Student: How can a nanobody grip a largely helical surface where greasy side chains lie among charged and polar ones?

Tutor: It has to cover the greasy patches without stranding polar groups away from water. Our target is a fungal endoribonuclease L-PSP from Agaricomycetes. All structures and binding changes here are computed, not measured.

Student: Numbering runs sequentially along each chain, with no antibody scheme.

Target: MASVQKINSDENPKHTHILSHATKVPGLIFLSGQTPVGQDGKVVAGGIKEHTAQCITNLGNVLKAAGSSWENVVKVNVYLKNMDDFGSMNEVYEKLLPAPKPARTCIQAAKLPNDVDVEIEAIAAY

Starting nanobody: EVQLVESGGGLVQAGGSLGLSCSASGLINSIIYMGWYRQAPGKQREFVARIYVIGITIYADTVKGRFTISRDNAKNTVYLQMNSLKPEDTAVYYCSSKNITFPEYWGQGTLVTVSS

Each round alters the best design so far, the template. How would binding shift with tyrosine 52 to methionine and glutamate 104 to isoleucine?

Tutor: Tyr52, in CDR2, hydrogen-bonds to the target's Thr57 and Ala53 backbone, and packs against Ala53 and Leu96. Glu104, in CDR3, salt-bridges to target Lys64 but lies near Glu11. Predicted binding weakens sharply, with no reliable pose. Losing either set of polar bonds could be responsible.

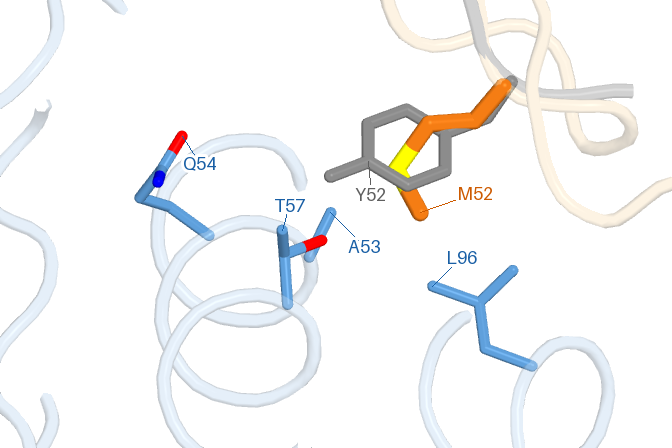
Tyrosine 52 to methionine, overlaid on the earlier pose near target Ala53, Thr57 and Leu96, with the old side chain gray, the new orange and the target blue. Each close-up shows one of several predicted models, with close polar atoms joined by dashes; the text follows the consensus of the predictions, so the two can differ.

Student: What follows from tyrosine 33 to phenylalanine and isoleucine 56 to valine?

Tutor: Tyr33, in CDR1, rests on target Thr57, while CDR2's Ile56 covers target Lys49, Glu50, Ala53 and Val92. Decline is the prediction. Phenylalanine keeps its contact, but valine loses Ala53 and Val92, suggesting it is too short.

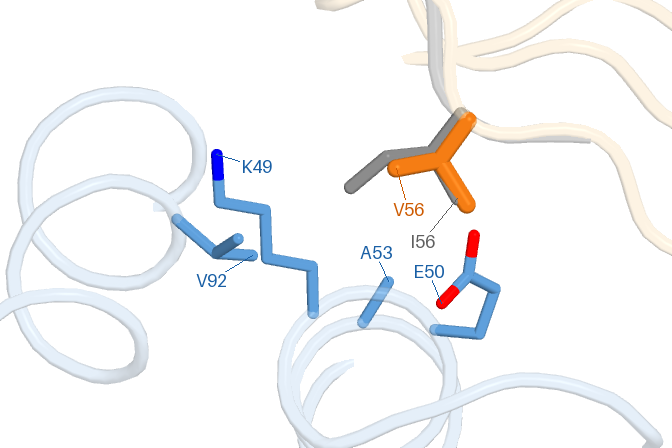
Isoleucine 56 to valine, near target Lys49, Glu50, Ala53 and Val92.

Student: Is isoleucine 58 to asparagine with glutamate 104 to tyrosine better, worse or the same?

Tutor: Ile58, in CDR2, lies against target Val44 and Gln54, and Glu104 pairs with target Lys64. Far worse, by prediction, and the placement is uncertain. Lost greasy packing, the lost salt bridge or both may explain it.

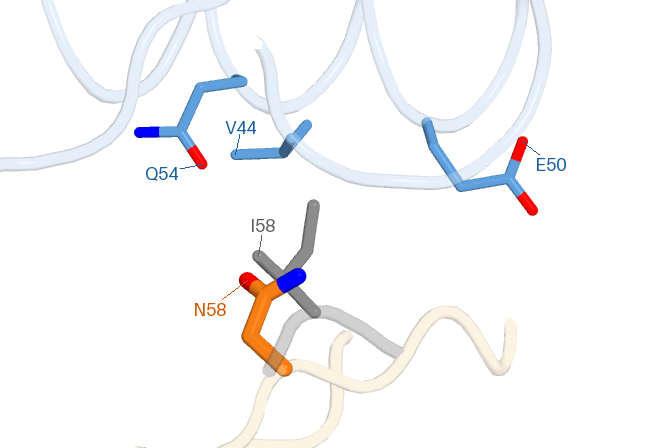
Isoleucine 58 to asparagine, near target Val44, Glu50 and Gln54.

Student: What would isoleucine 28 to threonine and isoleucine 100 to phenylalanine do?

Tutor: Ile28, in CDR1, has no lasting contact; Ile100, in CDR3, touches target Pro98. Predicted binding strengthens, and this becomes the template. Thr28 stays uninvolved, while Phe100 meets target Trp70. Aromatic packing plausibly helps, though neither substitution is tested alone.

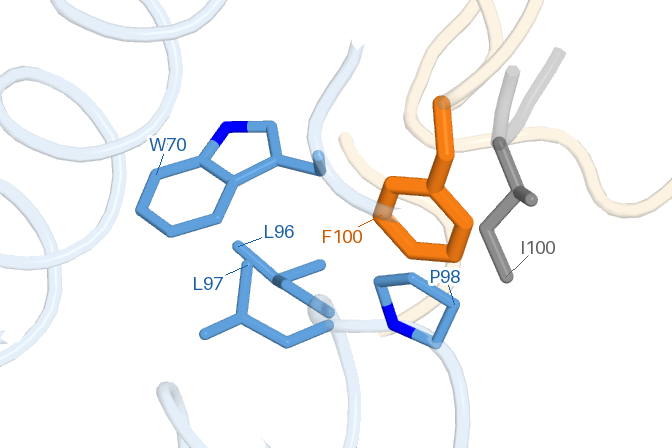
Isoleucine 100 to phenylalanine, near target Trp70, Leu96 and Pro98.

Student: A verdict on tyrosine 52 to phenylalanine with phenylalanine 102 to isoleucine?

Tutor: Tyr52 bonds to target Ala53 and Thr57; CDR3's Phe102 leans on target Lys64. Decline, a large predicted one, without a dependable pose. Phenylalanine lacks tyrosine's hydroxyl, so the ring alone may not suffice, but position 102 could share the blame.

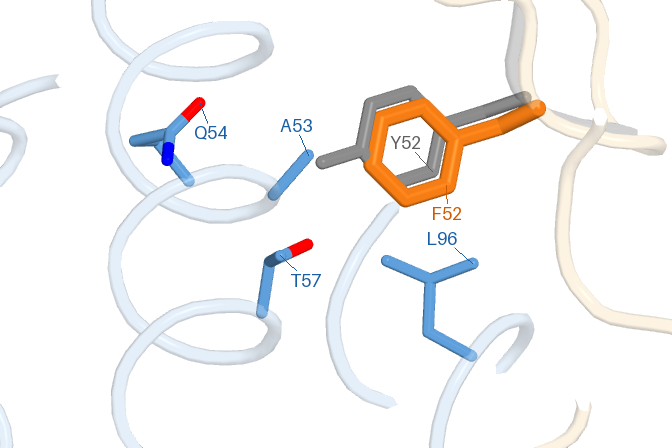
Tyrosine 52 to phenylalanine, near target Ala53, Thr57 and Leu96.

Student: How does the template compare with threonine 28 to isoleucine, serine 30 to asparagine and phenylalanine 100 to isoleucine?

Tutor: Thr28 and Ser30, in CDR1, make no steady contact, and Phe100 touches target Trp70. The variant is predicted to be worse. Positions 28 and 30 remain idle, while Ile100 trades Trp70 for Pro98. This undoes the earlier gain's substitutions, again suggesting the ring helps.

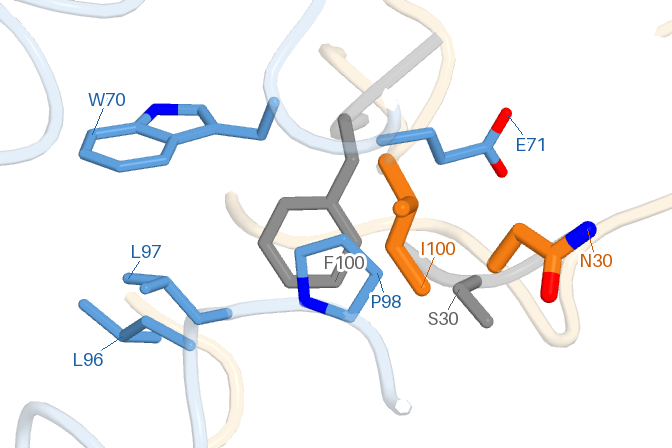
Phenylalanine 100 to isoleucine and serine 30 to asparagine, with target Trp70 and Pro98.

Student: How would binding respond to glycine 55 to aspartate, phenylalanine 102 to methionine and proline 103 to aspartate?

Tutor: Of these, only Phe102 holds a contact, with target Lys64. Binding would probably strengthen, so all three carry forward. Neither aspartate engages, but flexible Met102 spreads across target Gly60, Lys64 and Ser69. Binder Lys98 no longer crowds that like-charged lysine, though Thr101 loses target Glu71. Better packing or less repulsion could contribute.

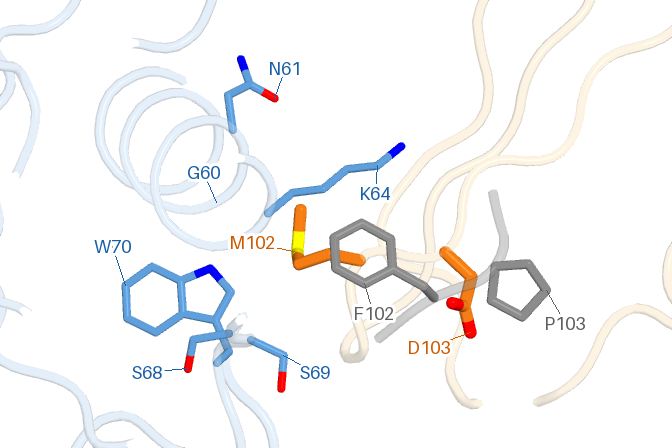
Phenylalanine 102 to methionine and proline 103 to aspartate, near target Gly60, Lys64 and Ser69.

Student: Your word for tyrosine 52 to aspartate, isoleucine 58 to threonine and lysine 98 to serine?

Tutor: Tyr52 and Ile58 hold their original partners, and CDR3's Lys98 now salt-bridges to target Glu11 and hydrogen-bonds to Asn61. Decline, steep in the prediction, with no trustworthy pose. Three contacting side chains shrink together, so the cause is unresolved.

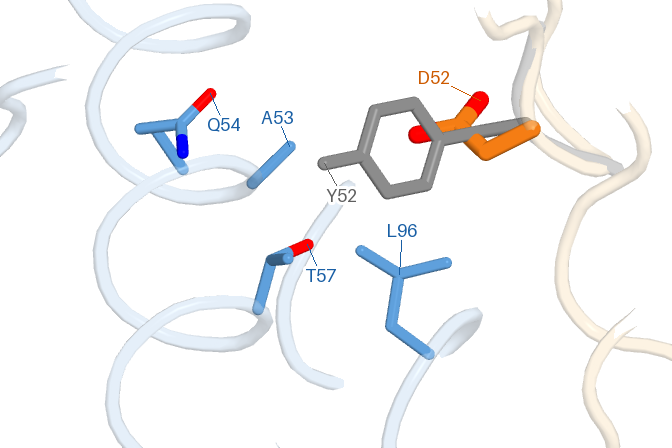
Tyrosine 52 to aspartate, near target Ala53, Thr57 and Leu96.

Student: Better, worse or the same with isoleucine 58 to arginine and methionine 102 to histidine?

Tutor: Ile58 covers target Val44 and Gln54; Met102 covers target Gly60, Lys64 and Ser69. Much worse, as modelled. Arg58 keeps only Val44, and His102 loses Ser69 despite a backbone hydrogen bond to Lys64. Binder Tyr33 also leaves target Thr57, and Tyr52 loses its Ala53 bond, suggesting a wider disturbance.

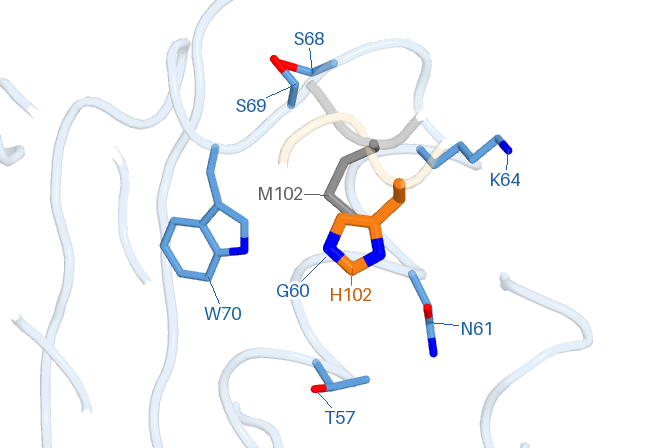
Methionine 102 to histidine, near target Gly60, Lys64 and Ser69.

Student: What shift comes with isoleucine 54 to alanine, isoleucine 58 to serine and glutamate 104 to tryptophan?

Tutor: Ile54, in CDR2, contacts target Val92, Lys95 and Leu96, while Ile58 and Glu104 keep their usual partners. Binding would likely weaken greatly, and no convincing pose emerges. Stripping two greasy side chains and a salt bridge probably leaves too little grip.

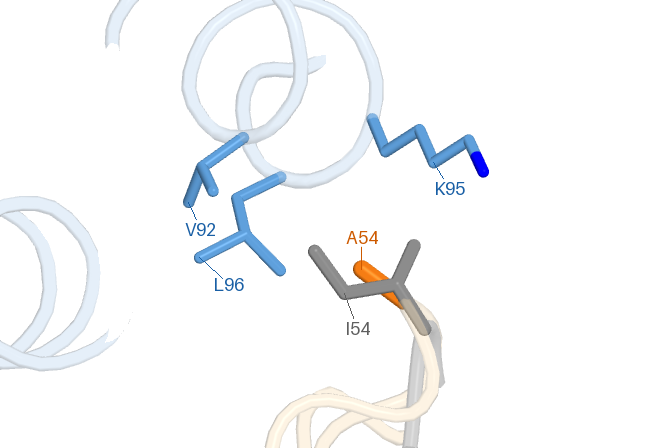
Isoleucine 54 to alanine, near target Val92, Lys95 and Leu96.

Student: Sum up tyrosine 52 to glycine, valine 53 to leucine and phenylalanine 100 to methionine.

Tutor: Besides Tyr52's bonds, Val53 grazes target Lys95 and Leu96, and Phe100 now sits on target Leu96, Leu97 and Pro98. A severe predicted decline, with the pose unsettled. Glycine removes tyrosine's packing and bonding alike, a plausible but unisolated cause.

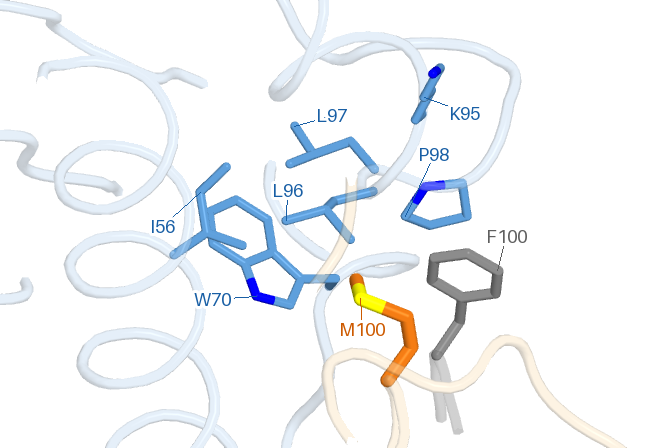
Phenylalanine 100 to methionine, near target Trp70, Leu96, Leu97 and Pro98.

Student: Where does isoleucine 58 to valine with phenylalanine 100 to tyrosine stand?

Tutor: Ile58 spans target Val44 and Gln54; Phe100 meets target Leu96 through Pro98. Worse, the prediction says. Tyr100 keeps that packing and hydrogen-bonds to the target's Lys95 backbone, but Val58 loses Gln54. The shorter reach may outweigh the new bond.

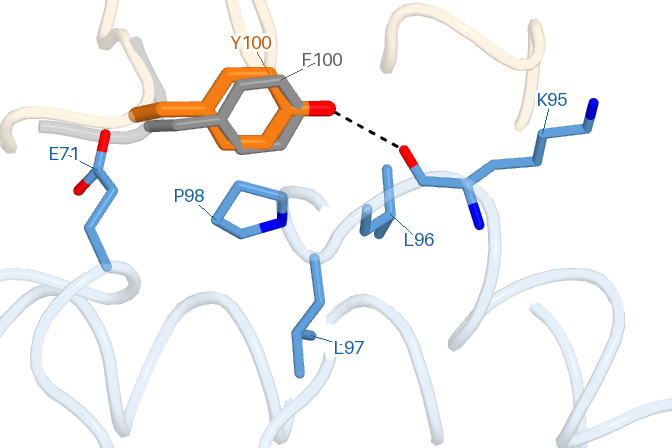
Phenylalanine 100 to tyrosine, near target Lys95, Leu96, Leu97 and Pro98.

Student: Would arginine 50 to isoleucine and methionine 102 to phenylalanine move binding?

Tutor: Arg50, in CDR2, hydrogen-bonds to target Gln54, and Met102 lies along target Gly60, Lys64 and Ser69. It would probably not shift, so the template stays. Ile50 loses contact, while Phe102 meets target Thr57, Gly60, Asn61, Lys64 and Trp70. Phe100 leaves target Leu97 and Pro98. Gains and losses may cancel.

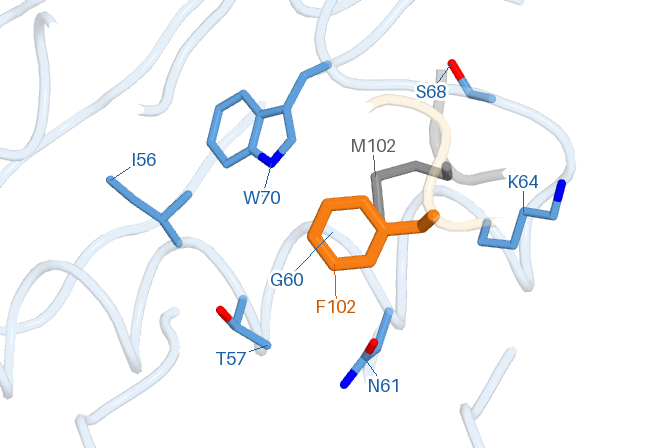
Methionine 102 to phenylalanine, near target Thr57, Asn61, Lys64 and Trp70.

Student: Briefly, the consequence of isoleucine 54 to tryptophan and methionine 102 to tyrosine?

Tutor: Ile54 touches target Val92, Lys95 and Leu96, and Met102 sits as before. Essentially none is predicted, and the template stands. Trp54 loses Val92. Tyr102 packs as phenylalanine does and bonds to the target's Ile56 backbone. Asp103 gains a salt bridge to target Lys64, but Tyr33 leaves target Thr57. This looks like another trade.

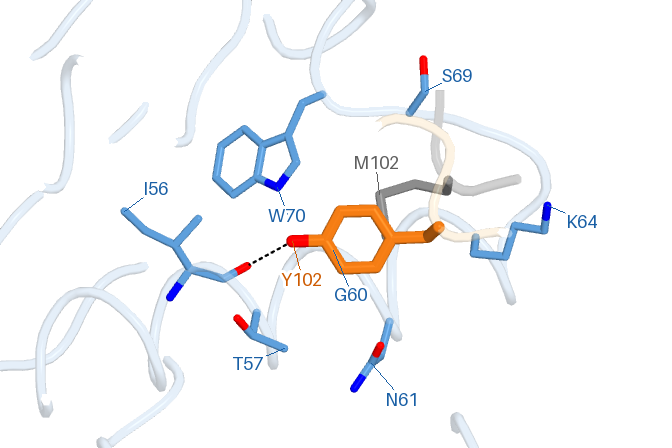
Methionine 102 to tyrosine, near target Ile56, Thr57, Lys64 and Trp70.

Student: Is isoleucine 32 to methionine with asparagine 99 to histidine better, worse or the same?

Tutor: Ile32, in CDR1, just brushes target Leu96; CDR3's Asn99 has no steady partner. Better, by prediction, giving a new template. His99 stays uninvolved, but Met32 reaches target Trp70. Phe100 trades target Leu96 and Leu97 for Trp70 and Glu71, adding a backbone-to-backbone hydrogen bond with Trp70, while Ile54 releases Leu96. The pair may reseat the loops around that tryptophan.

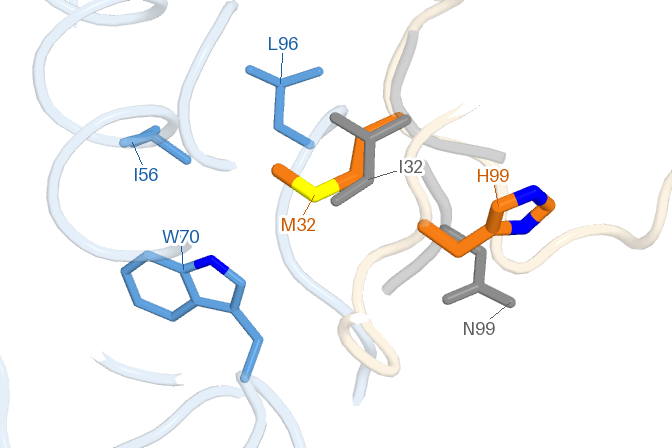
Isoleucine 32 to methionine and asparagine 99 to histidine, with target Ile56, Trp70 and Leu96.

Student: Which design is best overall?

Tutor: That one, predicted to bind far better than the start, with a confidently modelled interface. It carries Thr28, Met32, Asp55, His99, Phe100, Met102 and Asp103.

Final nanobody: EVQLVESGGGLVQAGGSLGLSCSASGLTNSIMYMGWYRQAPGKQREFVARIYVIDITIYADTVKGRFTISRDNAKNTVYLQMNSLKPEDTAVYYCSSKHFTMDEYWGQGTLVTVSS

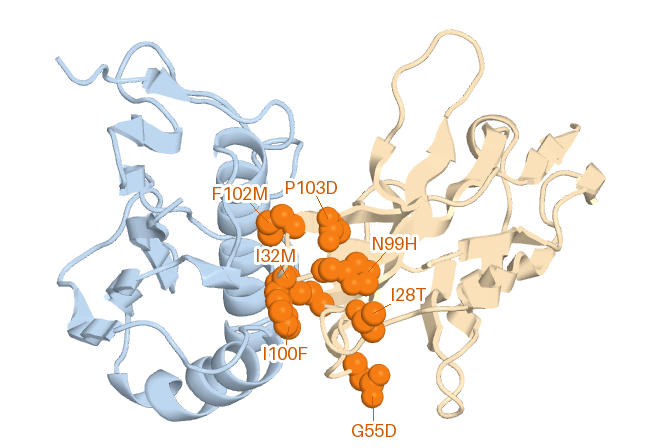
The final complex, with the target pale blue, the binder pale orange and side chains differing from the start as orange spheres.

Student: So what does this target want?

Tutor: The predictions favor a CDR2 with tyrosine at 52, bonding to target Ala53 and Thr57, and full-sized greasy side chains at 54, 56 and 58. They favor Met32 and Phe100 against target Trp70, and methionine at 102 along target Gly60 to Lys64, where aromatic rings also seem tolerated. Glu104 supplies a countercharge for target Lys64.

They disfavor replacing Tyr52 or Glu104, shortening those CDR2 isoleucines, or making position 58 polar. Because substitutions come in groups, each preference remains an inference.